# Editing a minibinder against a Zn-dependent hydrolase

The target was a Zn-dependent hydrolase from the bacterial candidate phyla, or possibly one domain of it.

Target sequence: MKIKSLGWSSFQLSTGDTTVLTDPLALKQSGLSLSKSSADVVLFTDKGLEGKENILAENDLLKKVEPEHRDKIIEISSPGEFEIGGLMIRRDVDSTFFTIDETVLRVVYMGLLKNDIDISLAKDLGDVDVLIIPIGNGDLFVEYEKLEKIINYIDPTILIPCAYKQDGLKIGKDLKSREDFIKYFGFTNVREETYVNVTPTVEQENKNMEVIFLK

Starting minibinder: MELKKVFDRLRERSLIVKQPDGRYRFDISESSKDYLEERFEGYDVEIEKEGEDYYLYIPKDLYDELR

The predicted pose of the binder on its target:
Amino acid sequence: MKIKSLGWSSFQLSTGDTTVLTDPLALKQSGLSLSKSSADVVLFTDKGLEGKENILAENDLLKKVEPEHRDKIIEISSPGEFEIGGLMIRRDVDSTFFTIDETVLRVVYMGLLKNDIDISLAKDLGDVDVLIIPIGNGDLFVEYEKLEKIINYIDPTILIPCAYKQDGLKIGKDLKSREDFIKYFGFTNVREETYVNVTPTVEQENKNMEVIFLK
Amino acid sequence: MELKKVFDRLRERSLIVKQPDGRYRFDISESSKDYLEERFEGYDVEIEKEGEDYYLYIPKDLYDELR
């Protein structure tokens, strides 16, 4: 699975025949640039979008997000258990995050993560290879004490922080920067990449968590 | 096996949604409806039109066997 950032909380997660794209509306609303991209599936974590149809069309996003391998883009904005192209996608009724499984590889995507999250939902995720999580805090996202508990419960092999203070934002007040995040948590295994290729790593699960900023 | 090949092609292209009743719902095209009815003849499946959309419902035990 290849993971690439589009900006803010928006990512592309690609297999050989299926691309999942996350929260493009949140990226548009952030004021950051949305580059032309493609997808087979679009995930929405905002509970205000739950069960809505044609979200891309109604928010003028089809100019920027076009179909990739299929005739049309599939939108997932509701809780449920979904399968497409060998990917298993799940969102629980009381959550705003998705699990995305490619066979034994598990990615957890937490786009719109607020203080009302039931963190006990993070305890039953099993072995998580990648956690994508918003670190901006401020008036938009979860407080750092709760964020710390979530990260500790999940204990991912790779952590991909997103949705933090940066130039060009039209939203957010008192947001934390990536530097604020690193300082608060004391992470030392930190790098920056343009993309990551993720495979299951069974033999060395005792390694320190990698923190990867995608740009 | 011929049915397994049909099923594997469906899994590659269709959105599959697990239903509260334990069935698996596949989105299908109108043009494939008659073909899939024939290929799944004798199995406990249903094809339904819901608005403008067509769906194939496969029971959990058959899904798990073919998967």

All structures and binding effects described here were computed rather than observed.

## 1. p.Ile16Leu

Ile16, in the binder's first strand, lay against target Glu83 and hydrogen-bonded to it backbone to backbone. Once p.Ile16Leu was introduced, the predicted interaction strengthened, and this candidate became the incumbent.

Leu16 kept those contacts. Elsewhere, binder Arg11 and Glu12 gained backbone hydrogen bonds to target Gly85, and the backbone of binder Arg13 bonded to target Arg70. Moving the side chain's branch outward may have let the neighboring helix settle closer.

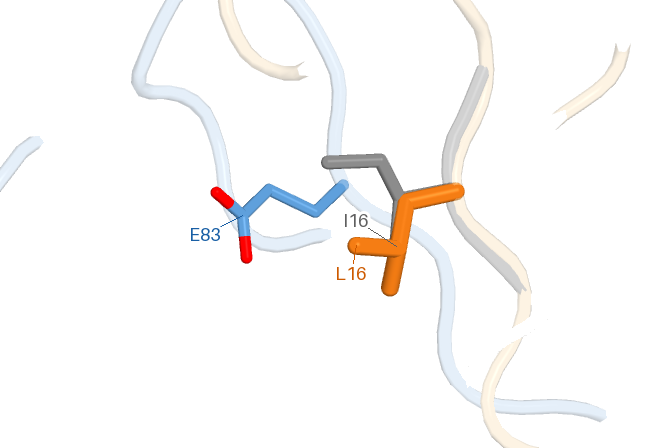
Close-up of p.Ile16Leu with target Glu83, showing the old side chain in gray, the new one in orange and the target in blue. Throughout, dashed lines are the polar contacts of just the one model drawn; the text counts only contacts that most of the models share.

## 2. p.Arg11Glu and p.Arg13Met

In the binder's first helix, Arg11 formed a salt bridge with target Glu83, while Arg13 hydrogen-bonded to target His69 and Arg70. The computed verdict on binding was much worse.

The candidate could not be placed reliably on the target. Glu11 would have turned attraction to Glu83 into repulsion, a plausible cause, although the two edits were not separated.

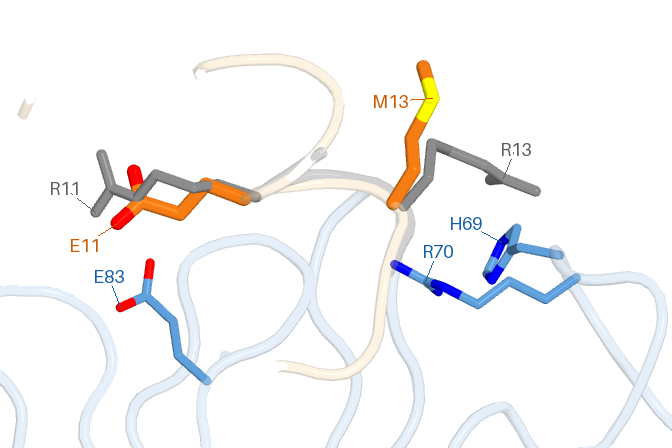
Close-up of p.Arg11Glu and p.Arg13Met with target His69, Arg70 and Glu83.

## 3. p.Arg11Asn

This edit put a short, neutral amide in place of the binder arginine that paired with target Glu83 and bonded to the Gly85 backbone. It was predicted to impair binding.

Asn11 made no lasting contact, and the binder adopted a different pose. Arginine's reach and charge probably helped fix the binder's orientation.

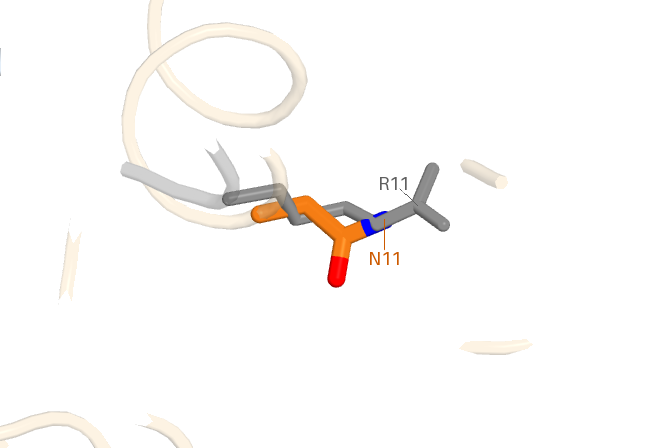
Close-up of p.Arg11Asn in the binder.

## 4. p.Glu12Ile and p.Leu15Asn

Binder Glu12 sat near the like-charged target Asp17, and its backbone bonded to target Arg70 and Gly85. Leu15, in a binder loop, rested on target Ile74 and Phe82. With both edits in the sequence, expected affinity was far lower.

No dependable binding mode emerged. Polar asparagine would suit that hydrophobic patch poorly, and isoleucine might have disturbed the backbone bonds at position 12. Either could have been responsible.

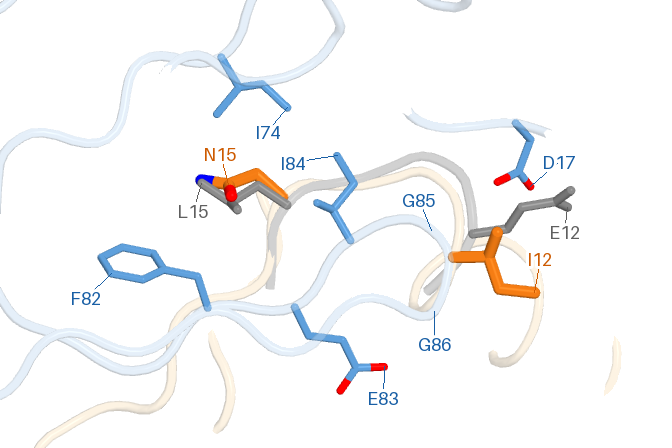
Close-up of p.Glu12Ile and p.Leu15Asn with target Asp17, Ile74, Phe82 and Gly85.

## 5. p.Arg13Trp and p.Tyr63Asp

Binder Arg13 bonded to target His69 and Arg70, despite sharing the latter's charge. Tyr63, in the binder's third helix, hydrogen-bonded to target Glu83. Once these edits were introduced, the modelled interaction weakened sharply.

The binder's placement became uncertain. Aspartate would lack tyrosine's reach and bring negative charge toward Glu83, but this candidate could not distinguish that effect from the tryptophan's.

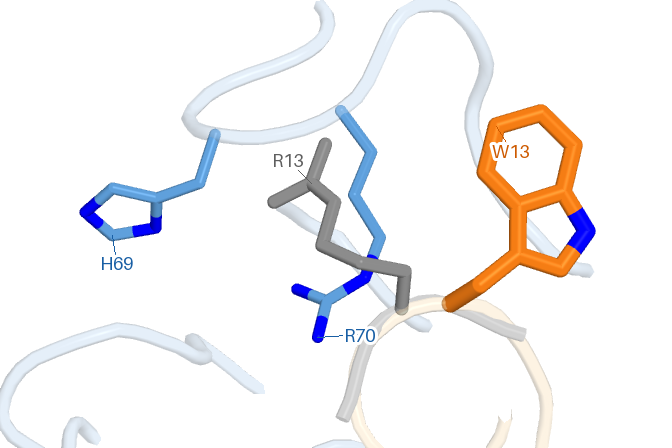
Close-up of p.Arg13Trp with target His69 and Arg70.

## 6. p.Leu16Lys

Binder Leu16 lay against target Glu83 and paired with its backbone. With lysine there, the predicted verdict was much worse binding.

Lys16 kept these contacts and added a salt bridge to Glu83, while binder Leu15 reached target Ile84. However, binder Arg11 lost its bonds to Glu83 and Gly85, and binder Tyr63 lost its bond to Glu83. Lysine apparently competed for a carboxylate that already had partners, so a new salt bridge must be weighed against what it displaces.

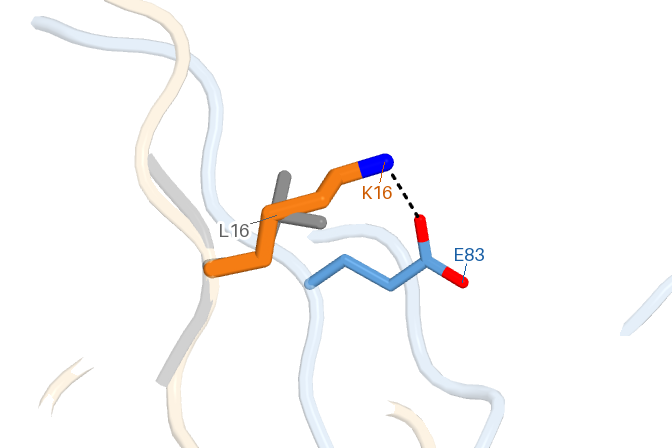
Close-up of p.Leu16Lys with target Glu83.

## 7. p.Glu12Thr

Binder Glu12 bonded through its backbone to target Arg70 and Gly85, with its charge close to target Asp17. Changing it to threonine was computed to impair binding severely.

The pose shifted, and Thr12 only grazed target Arg90. Binder Arg11 lost its bond to Gly85, and binder Arg13 lost those to His69 and Arg70. Threonine branches at its beta carbon, which tends to suit helices poorly, and may have distorted this stretch of backbone.

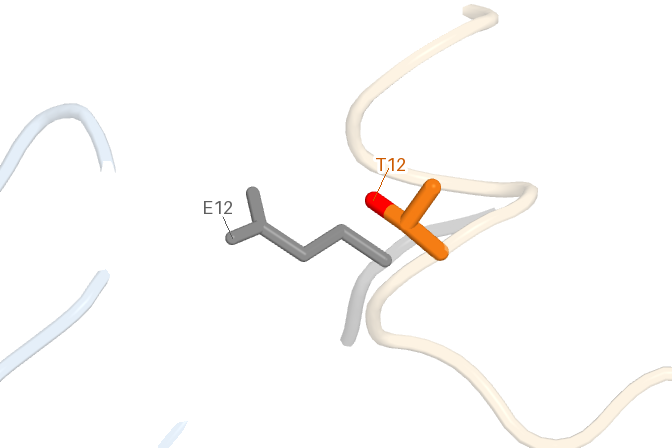
Close-up of p.Glu12Thr in the binder.

## 8. p.Val17Thr

Val17, in the binder's first strand, nestled against target Phe82. Once p.Val17Thr was in the sequence, predicted affinity was lower.

Thr17 still touched Phe82, but the pose moved. Threonine has nearly valine's shape, with a hydroxyl replacing a methyl, so the likely cost was polarity against an aromatic ring.

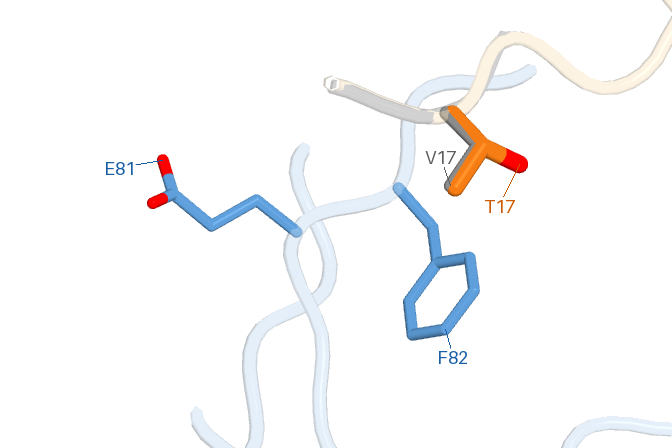
Close-up of p.Val17Thr with target Glu81 and Phe82.

## 9. p.Arg11Trp and p.Glu12Lys

Binder Arg11 supplied the salt bridge to target Glu83, and binder Glu12 lay near target Asp17. Once both were replaced, the computed interaction became far weaker.

Trp11 hydrogen-bonded to Glu83 and leaned on target Gly86, but lost the salt bridge and the bond to target Gly85. Lys12 kept its position's backbone bonds and formed a salt bridge with Asp17. The contacts made the loss of Arg11 the likelier cause.

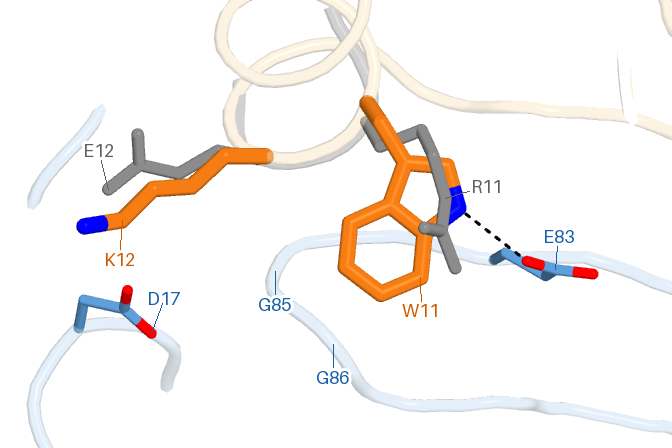
Close-up of p.Arg11Trp and p.Glu12Lys with target Asp17, Glu83, Gly85 and Gly86.

## 10. p.Val17Leu

This edit enlarged the binder valine that touched target Phe82 while keeping it hydrophobic. The modelled binding verdict was worse.

Leu17 still met Phe82, and binder Leu15 gained contact with target Ile84, so the contacts did not explain the decline. Together with the threonine result, it suggested that both valine's compact shape and its nonpolar surface mattered.

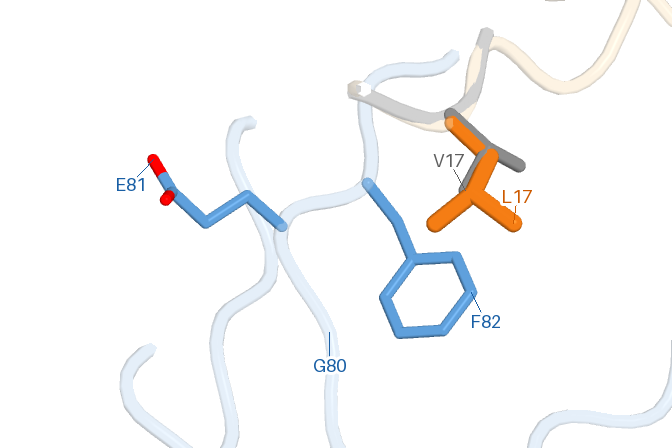
Close-up of p.Val17Leu with target Gly80, Glu81 and Phe82.

## 11. p.Arg11His and p.Val17Pro

Binder Arg11 engaged target Glu83 and Gly85, and binder Val17 lay on target Phe82. This pair of edits was predicted to impair binding greatly.

No trustworthy pose was found. Histidine is shorter than arginine and mostly uncharged, while proline lacks a backbone NH and tends to disrupt strands. Both could have contributed.

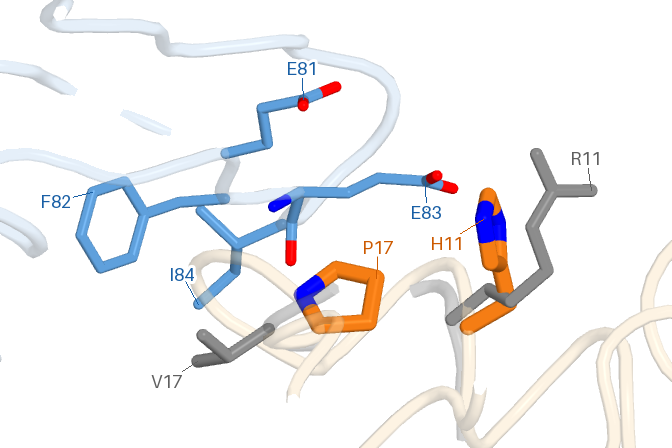
Close-up of p.Arg11His and p.Val17Pro with target Glu81, Phe82 and Glu83.

## 12. p.Leu15Ile

Binder Leu15 covered target Ile74 and Phe82. With its isomer isoleucine in the sequence, expected affinity was much lower.

The candidate had no well-defined position on the target. Since size and hydrophobicity hardly changed, shape was the probable cause: branching next to the backbone may have spoiled the fit or the loop's conformation.

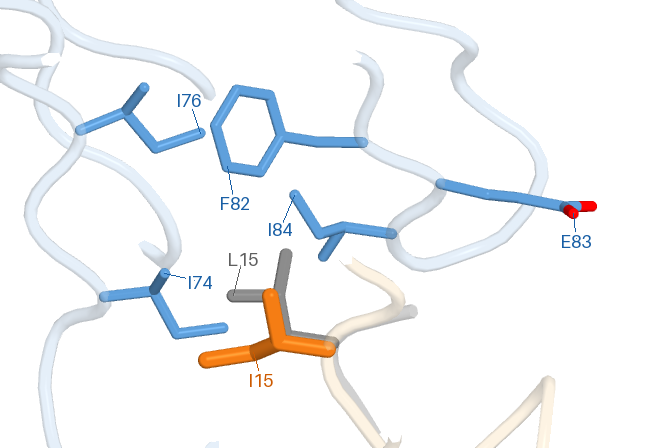
Close-up of p.Leu15Ile with target Ile74, Ile76, Phe82 and Ile84.

## 13. p.Glu12Arg

This edit reversed the charge of binder Glu12, which sat near target Asp17 and bonded to target Arg70 and Gly85. Once it was introduced, the predicted interaction persisted essentially unaltered, and the incumbent stayed.

Arg12 kept the backbone bonds and made a salt bridge with Asp17, without evident benefit. Glutamate and arginine are both long and helix-friendly, unlike threonine, so supporting the backbone seemed to matter more here than charge.

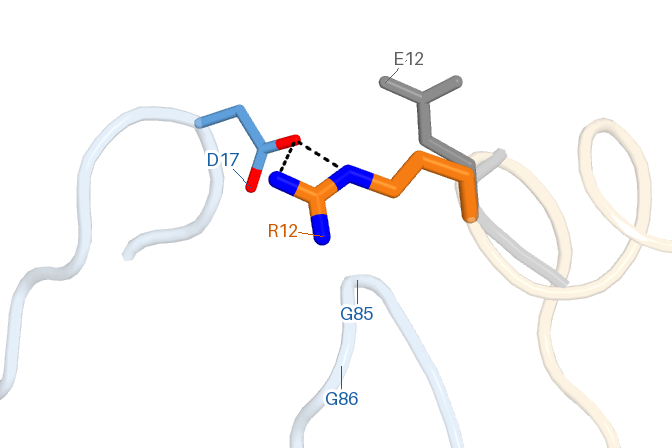
Close-up of p.Glu12Arg with target Asp17, Gly85 and Gly86.

## 14. p.Arg11Ile and p.Leu15Met

Binder Arg11 paired with target Glu83, and binder Leu15 sat on target Ile74 and Phe82. The computed verdict on this candidate was far poorer binding.

The binder took up another pose, with Ile11 making no persistent contact and Met15 lying on target Glu83 and Met88. Giving up both a charged and a hydrophobic anchor probably let it move, though their shares were unknown.

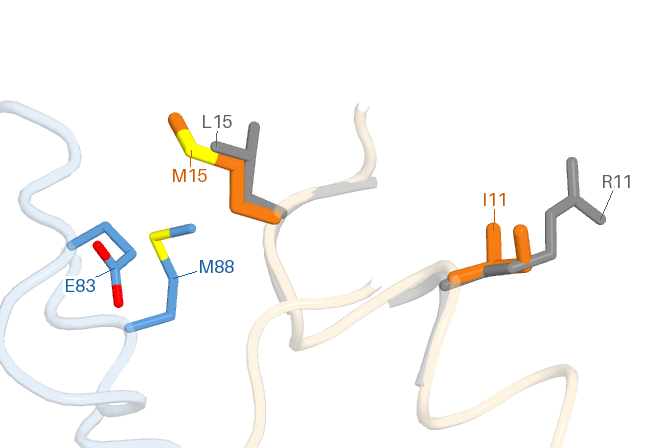
Close-up of p.Arg11Ile and p.Leu15Met with target Glu83 and Met88.

## 15. p.Glu12Arg and p.Leu15Met

These edits replaced binder Glu12, beside target Asp17, and binder Leu15, on target Ile74 and Phe82. Together they were predicted to impair binding severely.

The complex could not be modelled with confidence. Because p.Glu12Arg alone had been neutral, methionine was the likely cause. Its flexible, unbranched chain may have fitted the patch less well than leucine.

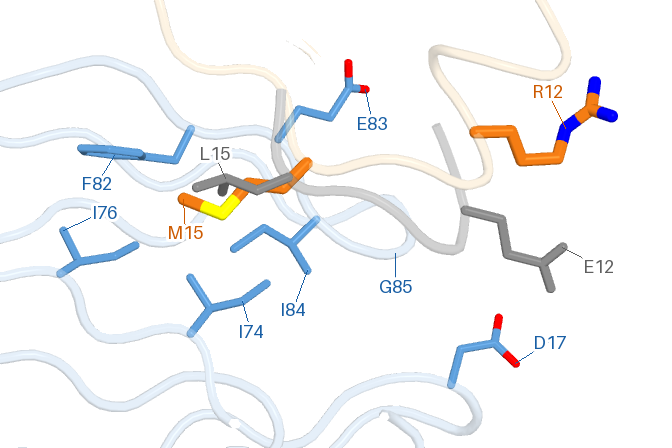
Close-up of p.Glu12Arg and p.Leu15Met with target Asp17, Ile74, Phe82 and Gly85.

## 16. p.Glu12Lys and p.Arg13Trp

Binder Glu12 and Arg13 each faced a like charge, target Asp17 and Arg70 respectively, and Arg13 also bonded to the backbone of target His69. Once both edits were in the sequence, predicted affinity was higher, and this candidate became the incumbent.

Lys12 formed a salt bridge with Asp17. Trp13 gave up the His69 bond but lay against Arg70, and both positions kept their own backbone bonds. Relieving the repulsions and setting an aromatic ring beside an arginine plausibly helped, though neither edit was tested alone. Their success together pointed to p.Tyr63Asp and p.Arg11Trp as the liabilities in candidates 5 and 9.

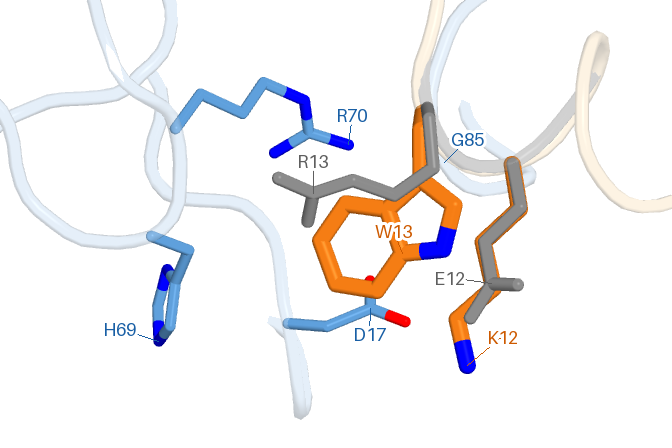
Close-up of p.Glu12Lys and p.Arg13Trp with target Asp17, His69, Arg70 and Gly85.

## 17. p.Arg9Glu

Arg9, in the binder's first helix, had no lasting contact with the target. Once p.Arg9Glu was introduced, the modelled interaction strengthened, making this candidate the incumbent.

Glu9 made no lasting contact either, so the interface offered no explanation. An effect on the helix or on overall charge was possible.

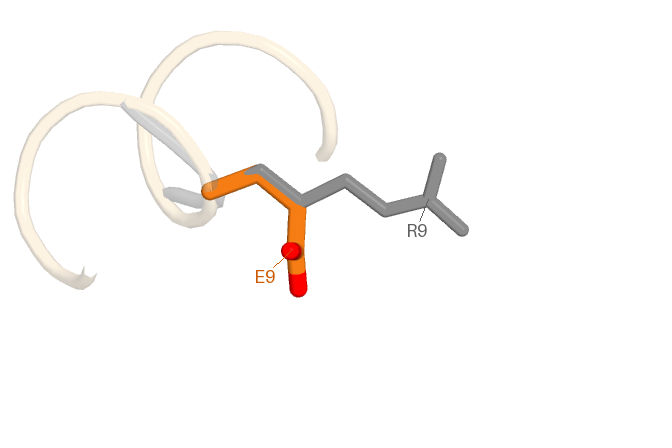
Close-up of p.Arg9Glu in the binder.

## 18. p.Ser29Lys

Ser29, in a binder loop, did not consistently touch the target. With lysine there, the predicted binding verdict was about steady, and the incumbent was retained.

Lys29 formed a salt bridge with target Asp71. At the edge of the interface, water and side-chain flexibility may have offset the attraction.

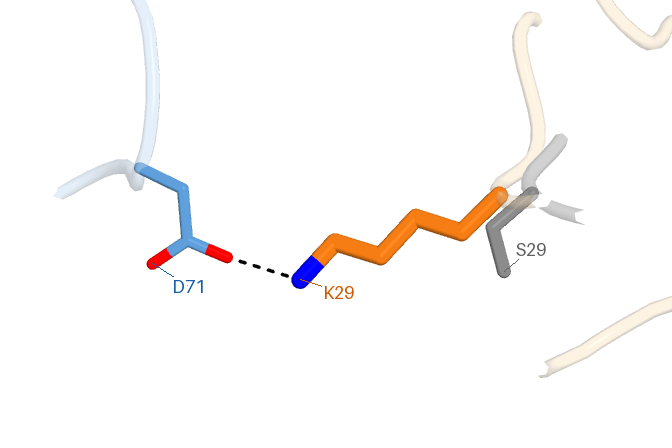
Close-up of p.Ser29Lys with target Asp71.

## What the predictions favored

The best design was candidate 17, carrying p.Arg9Glu, p.Glu12Lys, p.Arg13Trp and p.Ile16Leu. Its interface was modelled confidently, and its predicted binding was far better than the starting design's.

Final minibinder: MELKKVFDELRKWSLLVKQPDGRYRFDISESSKDYLEERFEGYDVEIEKEGEDYYLYIPKDLYDELR

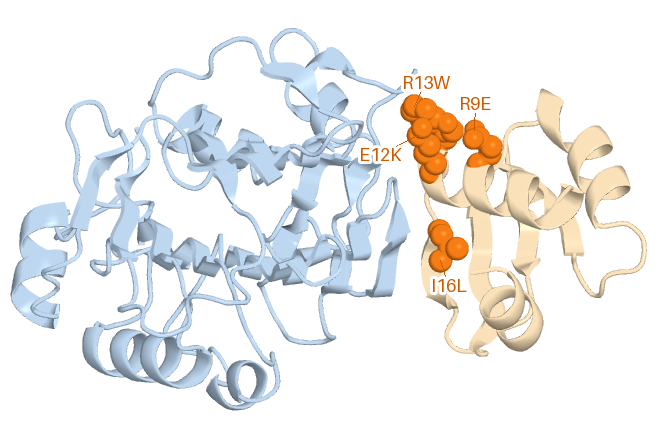
The whole final complex, with the target in pale blue, the binder in pale orange and the side chains that differ from the start as orange spheres.

The predictions favored a binder strand paired with the target's, through backbone bonds from binder Leu16 to target Glu83 and from binder Lys18 to target Glu81. They favored serving the Glu83 carboxylate with binder Arg11 and Tyr63, beside a nonpolar leucine at position 16. The target's hydrophobic patch called for precise shapes: binder Leu15 on Ile74 and Phe82, and binder Val17 on Phe82.

In the binder's first helix, the preference was for backbone bonds to target Arg70 and Gly85, with Lys12 facing target Asp17 and Trp13 against Arg70 as a pair. Binder Glu9 was also favored, without a direct contact.

The predictions argued against replacing binder Arg11, Leu15 or Val17, even with similar residues, and against beta-branching at position 12, a competing positive charge at 16 and probably an acid at 63. An added salt bridge was not enough by itself to improve predicted binding.